# Refining a nanobody against a MurR/RpiR family regulator

The starting design is a 125-residue nanobody that sits against helices and adjoining loops of a MurR/RpiR family transcriptional regulator from the Streptomyces violaceusniger group.

Target sequence: MAEVGQQRRAVHVEAQQHGAAGAARPPGSLDRPGRGRIHETRRSLRADAFAAAVERLLPAEEVMIFGAGPSGIIAEYLALRLNRLGLKARHTADMGFRLPDALVPLSADDVVAIFAPARLFKEIEVIIDHAEEVGAPVVLITDALGPALGDRVAVTLLATLSASGATRETLGSLAVVDALALAVASQLGERALETSELLARLRGHFLPPNSPHYGRDE

Starting nanobody: QVQLVESGGGSVQAGGSLRLSCAASGTEVYKYNWGWFRQAPGKEREGVAALLSVTGDAYYADSVKGRFTVSLDNAKNTVYLQMNSLKPEDTALYYCAAKRARGDRDPNMSNADYWGQGTQVTVSA

Folding the sequences together gives this model.
Amino acid sequence: MAEVGQQRRAVHVEAQQHGAAGAARPPGSLDRPGRGRIHETRRSLRADAFAAAVERLLPAEEVMIFGAGPSGIIAEYLALRLNRLGLKARHTADMGFRLPDALVPLSADDVVAIFAPARLFKEIEVIIDHAEEVGAPVVLITDALGPALGDRVAVTLLATLSASGATRETLGSLAVVDALALAVASQLGERALETSELLARLRGHFLPPNSPHYGRDE
Amino acid sequence: QVQLVESGGGSVQAGGSLRLSCAASGTEVYKYNWGWFRQAPGKEREGVAALLSVTGDAYYADSVKGRFTVSLDNAKNTVYLQMNSLKPEDTALYYCAAKRARGDRDPNMSNADYWGQGTQVTVSA
């Protein structure tokens, strides 16, 4: 009896059913005959890192998201997706002397996410240095920078570049954004619904009179 | 402003059960890690249980393992402490505490940001 009461999952199941598989599921997986054990191990390792990223993002006061160039568009998209779920998020693609303005508000209750497929810009080092100083954990989404930066960040997520060369460098990052947004939505449950209702109400200001309410249709 | 209100205390005979509630307002319970503490007269306040809200991991003092269970209900924005097989030495003022979660899985709640006023539990022999 005493040992059963110490199971972690039994403690939190009473409140909510959320997609635990959804929260832990990695983006994409290989499905080939005869390699089940290897795929299960790789999936388990990616699922642990993915769950750790969600654990960092969900309770954050604010998520600051950085990306240079095309990754800046991905950063903006993640910020939009998190905001629509009721989490405070902002993005920056600022470089050089404009970057410090984005860093000044950062505090220990915030989380930093960085989309950096392969190039290690000086700005990334400055962001990580400052995040370490203030105590804000960093989630790094990268294809190539894990060896260089992995020991300095709280979580590294793999966003593989396209196998067909360099034509779709943002595709892996976009898939990670979608997966993160779904996992956060699953964890928030009814609270995400409240934000969706607010969004529908705010959008109502821009609809013609007597328009149907989008997002509430049964 | 985060406010914590404990309830569910009272008097019970040894071997009995009580469930304490900590209703949170001004925040969402998933943004915080939670602790239950108790203080008996003339003694220092001690940690009883901790709950890492995002992971659901729970931690207990050795003196209460197997008898107490901590849980939360996101819909009611409330944290619970189920206390079974109560003993006279469990008599104390019980507090809930909240510390901002950061996903670092640290169960130390002694430096919590917010504390409730406490609810009395009295266990008679």

Numbering runs sequentially along each chain, without an antibody scheme. All structures and binding effects here come from computation, not experiment.

In the nanobody's CDR1, E28 and Y30 meet target R191, with Y30 also covering target L58 and L188. In CDR2, V54 and T55 lie against target E55. CDR3 supplies R100, R102 and R105, which form salt bridges with target E61, D109 and E55, respectively. Every mutation is made in the nanobody, on the running best.

## Round 1: R100K and R102P

R100 pairs with target E61 and hydrogen-bonds to the backbone of target P59, while R102 engages target R56, A108 and D109. The R100K/R102P variant is predicted to bind less avidly than the starting design.

It has no reliable placement. Lysine offers fewer hydrogen-bond donors than arginine, and proline removes both a charge and a backbone NH, so either could be responsible.

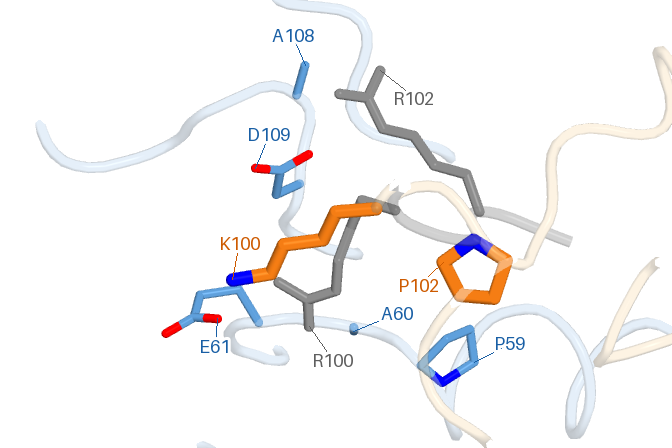
R100K and R102P are overlaid on the earlier pose near target P59, E61 and D109, with old side chains gray, new ones orange and target residues blue. The close-ups each come from a single predicted structure, whose polar contacts are dashed; the text counts only contacts that most of the models share.

## Round 2: R102E

R102E reverses the charge that pairs with target D109. For binding, this mutation is predicted to be detrimental.

No dependable pose emerges. A glutamate would lose the salt bridge and probably be repelled by this acidic loop.

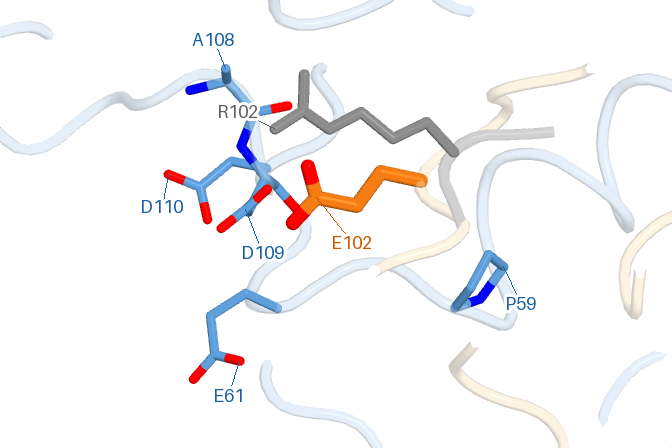
R102E is overlaid on the earlier pose near target A108, D109 and D110.

## Round 3: E28L and N111D

E28 forms a salt bridge with target R191, whereas N111 in CDR3 has no lasting partner. Predicted affinity with E28L and N111D is compromised.

The placement becomes uncertain. Losing the salt bridge is a plausible cause, but N111D may also contribute.

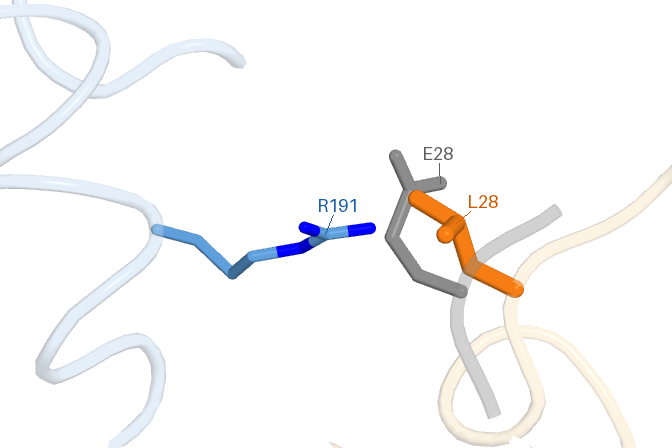
E28L is shown beside target R191.

## Round 4: P107Y

P107Y replaces a CDR3 proline that makes no consistent contact with the target. The variant is expected to bind more avidly and becomes the running best.

The nanobody moves, yet the tyrosine finds no stable partner either. Contacts do not explain the gain, though removing proline may free the loop to settle differently.

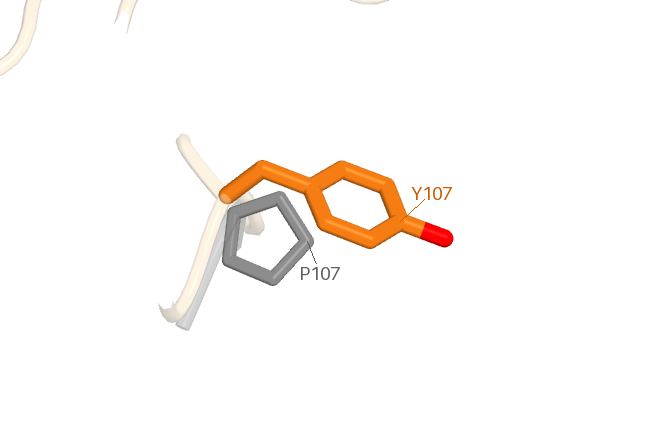
P107Y is shown with no target residue close enough to draw.

## Round 5: V29W

V29W enlarges a CDR1 residue that has no regular target partner. The predicted effect on binding is beneficial, and W29 is carried forward with Y107.

The nanobody adopts a different pose, in which W29 only grazes target Q187. Repositioning may therefore matter more than the tryptophan's own contact.

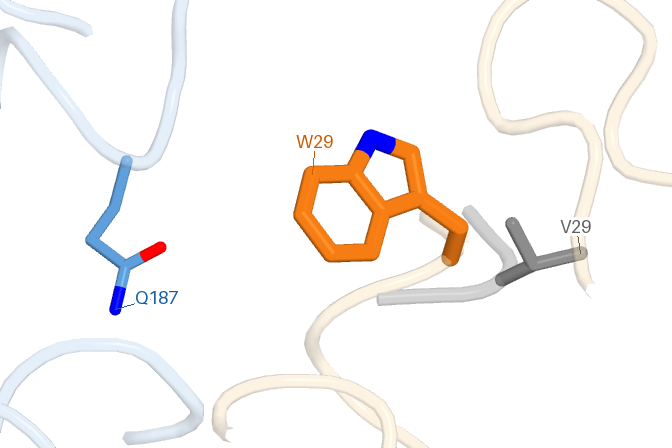
V29W is shown near target Q187, with the old binder overlaid on the new pose.

## Round 6: G103F

G103 in CDR3 hydrogen-bonds through its backbone to target R56. Predicted affinity with G103F is severely compromised.

F103 keeps that bond and rests against target R56 and P137, but the nanobody moves and R102 loses its backbone bond to target R56. The ring probably distorts a loop that relies on glycine's small size or flexibility, outweighing the added contact.

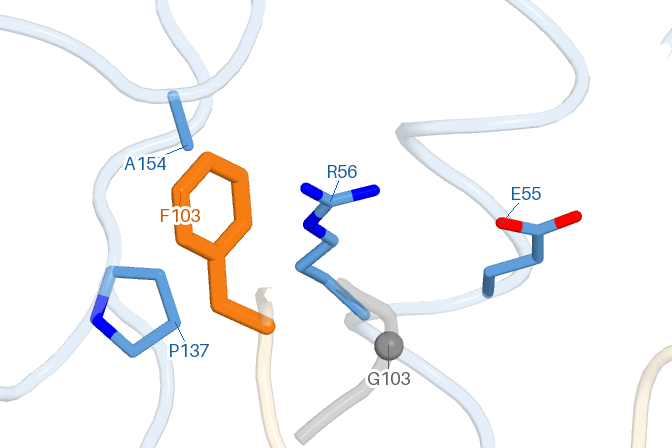
G103F is shown among target E55, R56, P137 and A154.

## Round 7: Y107E

In the running best, Y107 now lies against target L30. The Y107E variant is predicted to bind about equally well, so tyrosine stays.

The pose adjusts and the contact disappears. This suggests that the ring is dispensable, and that round 4 owed more to removing proline.

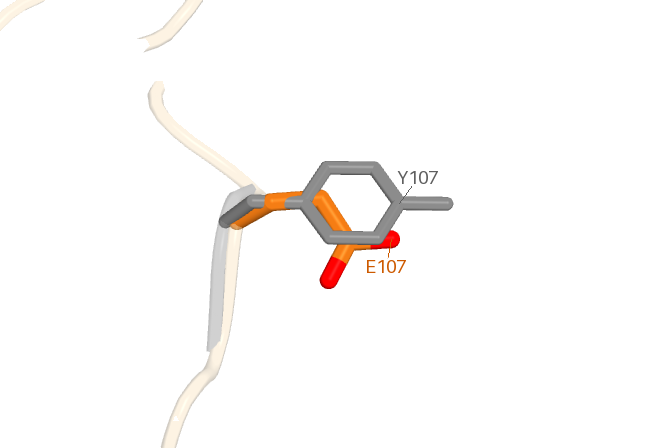
Y107E is shown with the old binder overlaid on the new pose and no target residue nearby.

## Round 8: Y59W and R100S

Y59 in CDR2 touches target L30, while R100 bonds to target P59 and E61. Together, Y59W and R100S are predicted to be strongly detrimental.

The variant cannot be placed reliably. Serine lacks arginine's reach and charge, although the bulkier tryptophan could share the blame.

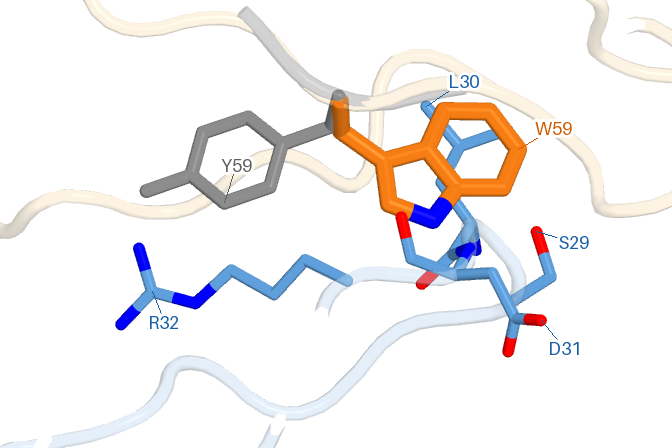
Y59W is overlaid on the earlier pose near target S29, L30, D31 and R32.

## Round 9: V54K

V54 nestles against target E55 and L58, and its backbone hydrogen-bonds to target Q187. Computed affinity with V54K is severely compromised.

No clear pose results. Despite the nearby glutamate, a long, charged side chain probably fits poorly where compact valine meets leucine.

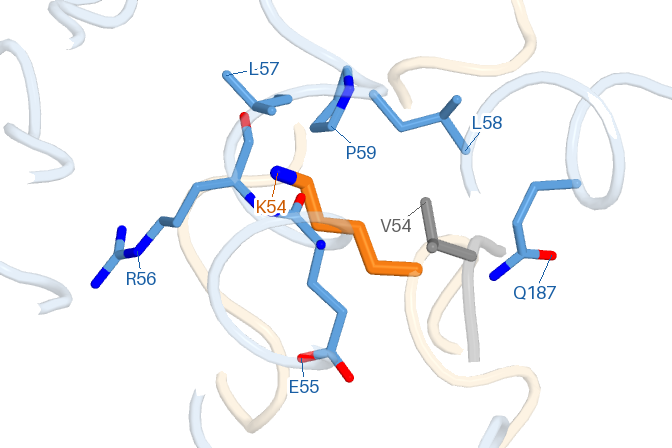
V54K is overlaid on the earlier pose near target E55, L58, P59 and Q187.

## Round 10: R100H

R100H replaces the arginine that links target E61 and the backbone of target P59. The variant is expected to bind less avidly than the running best.

In an adjusted pose, H100 hydrogen-bonds to target E61 and touches target D109. Shorter and mostly uncharged, histidine apparently cannot make up for the lost salt bridge and backbone bond.

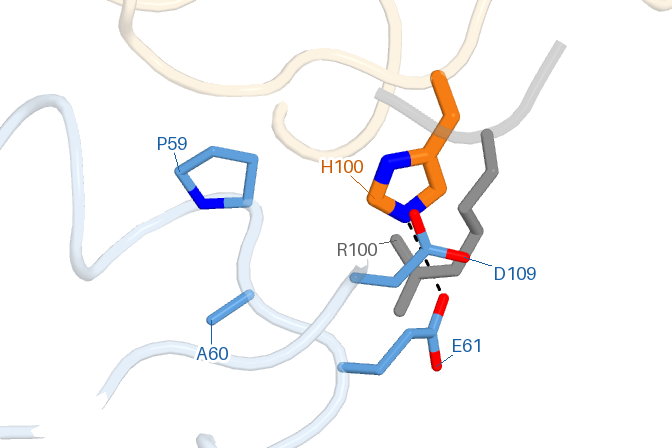
R100H is shown with target P59, A60, E61 and D109.

## Round 11: D106A

D106A removes a CDR3 carboxylate with no persistent target contact. Its modelled effect on binding is detrimental.

Alanine also lacks a partner, and the nanobody moves. Direct contacts leave the loss unexplained.

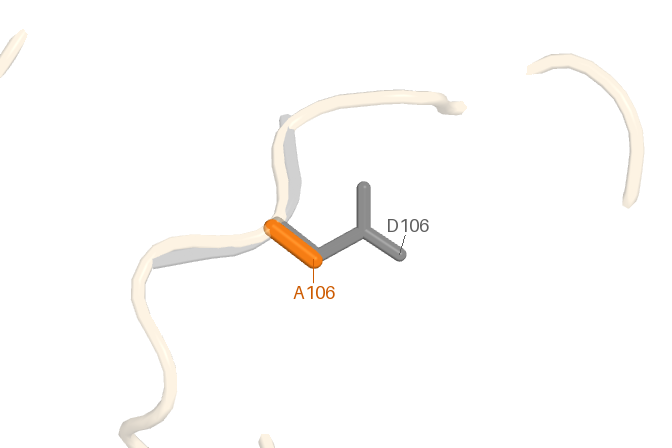
D106A is shown with the old binder overlaid on the new pose and no target residue nearby.

## Round 12: A50T

A50 in CDR2 just brushes target L30. Predicted affinity with A50T is essentially unaltered, and alanine stays.

The contact fades as the nanobody resettles, suggesting that it contributed little.

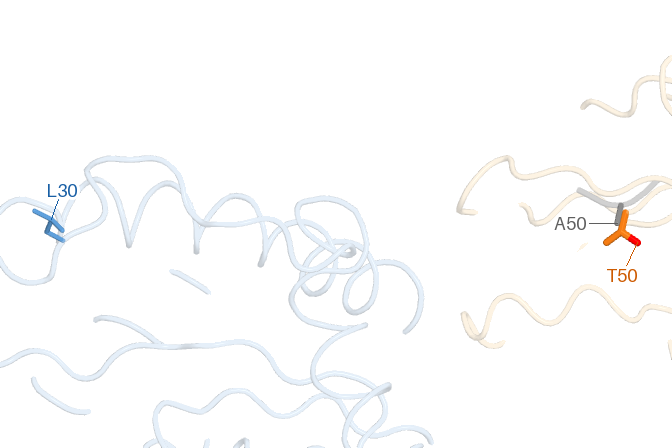
A50T is shown near target L30.

## Round 13: Y30E and D57M

Y30 now lies against target L58, L87 and L188, while D57 in CDR2 has no stable partner. The Y30E/D57M variant is predicted to bind far less avidly than the running best.

Its position is unresolved. Burying a carboxylate among leucines is probably costly, though an effect of D57M cannot be excluded.

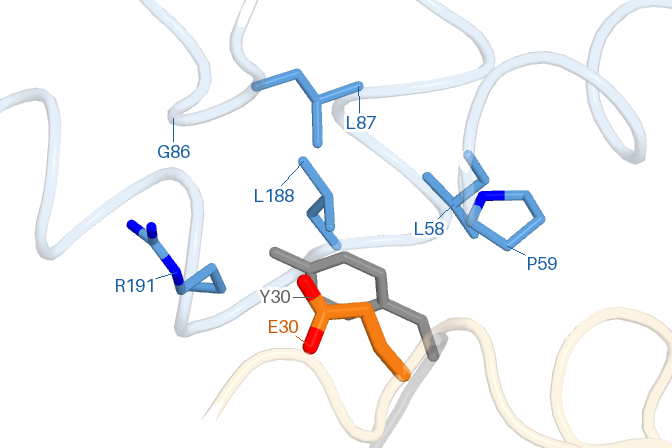
Y30E is overlaid on the earlier pose near target L58, L87, L188 and R191.

## Round 14: D106I

D106I puts a branched hydrophobic residue in place of the aspartate that has no regular target contact. The mutation is predicted to be detrimental.

The pose moves without giving I106 a partner. Since alanine and isoleucine both fare worse, aspartate may help to shape CDR3.

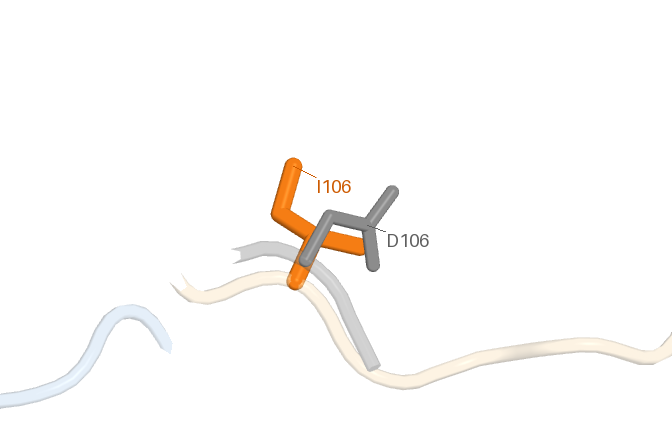
D106I is shown with the old binder overlaid on the new pose and no target residue nearby.

## Round 15: Y30K

Y30K replaces the ring covering target L58, L87 and L188. Modelled affinity is severely compromised.

K30 leaves the leucines. As the nanobody moves, its K31 reaches target P59 and the backbone of target A60, but also approaches the like-charged target R191. Losing the hydrophobic contact probably dominates.

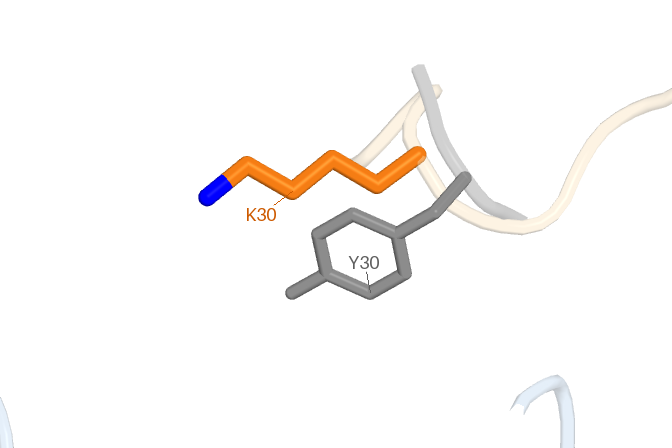
Y30K is shown with the old binder overlaid on the new pose and no target residue nearby.

## Round 16: Y30I and Y59N

Y30 covers the same leucine patch, and Y59 touches target L30. The Y30I/Y59N variant is predicted to bind more avidly than the running best, and both mutations are kept.

I30 contacts target L58 and L188, while N59 has no lasting partner. The adjusted pose brings V54 against target P59 and gives R100 a salt bridge with target D109. A smaller hydrophobic residue may allow closer seating, but neither mutation can be credited alone.

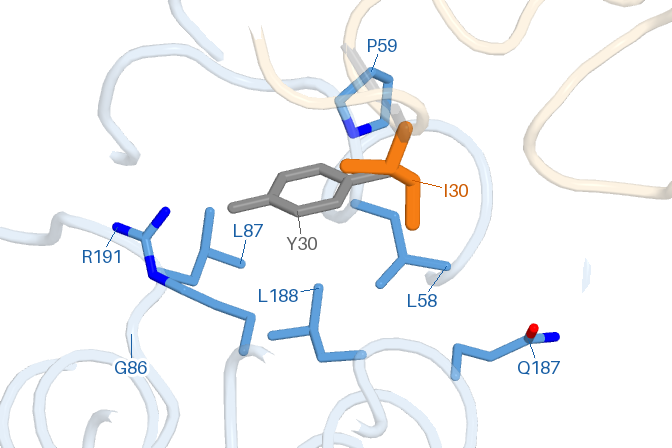
Y30I is shown near target L58, L87, L188 and R191.

## The resulting design

The best design overall carries V29W, Y30I, Y59N and P107Y. It is predicted to bind far better than the starting design, and its interface is modelled with confidence.

Final sequence: QVQLVESGGGSVQAGGSLRLSCAASGTEWIKYNWGWFRQAPGKEREGVAALLSVTGDANYADSVKGRFTVSLDNAKNTVYLQMNSLKPEDTALYYCAAKRARGDRDYNMSNADYWGQGTQVTVSA

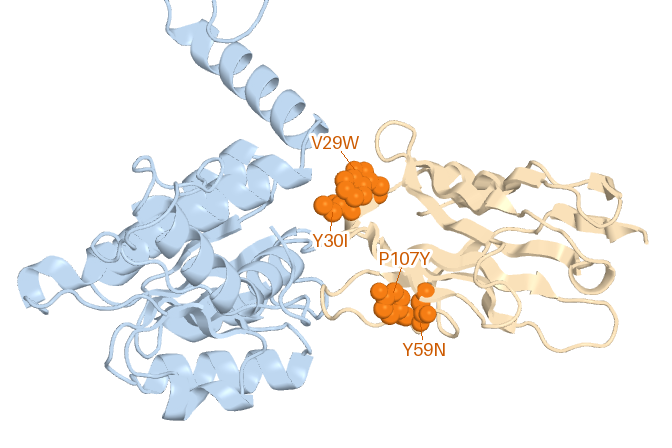
The final complex shows the target in pale blue and the nanobody in pale orange, with mutated side chains as orange spheres.

## What this target wants from a binder

The predictions favor hydrophobic side chains at nanobody positions 30 and 54, such as isoleucine and valine, over target L58, P59 and L188. Around them, they favor complementary charges: R100 facing target E61 and D109, supported in the final model by K31 at target E61, R105 at target E55 and E28 at target R191. Arginine also suits position 102, where it bonds to the backbone of target A108 and G135.

Loop shape appears to matter too, with a preference for W29, G103, D106 and tyrosine or glutamate at nanobody position 107. The predictions argue against charge at positions 30 and 54, a shorter residue at 100, an acid at 102, bulk at 103 and nonpolar replacements at 106.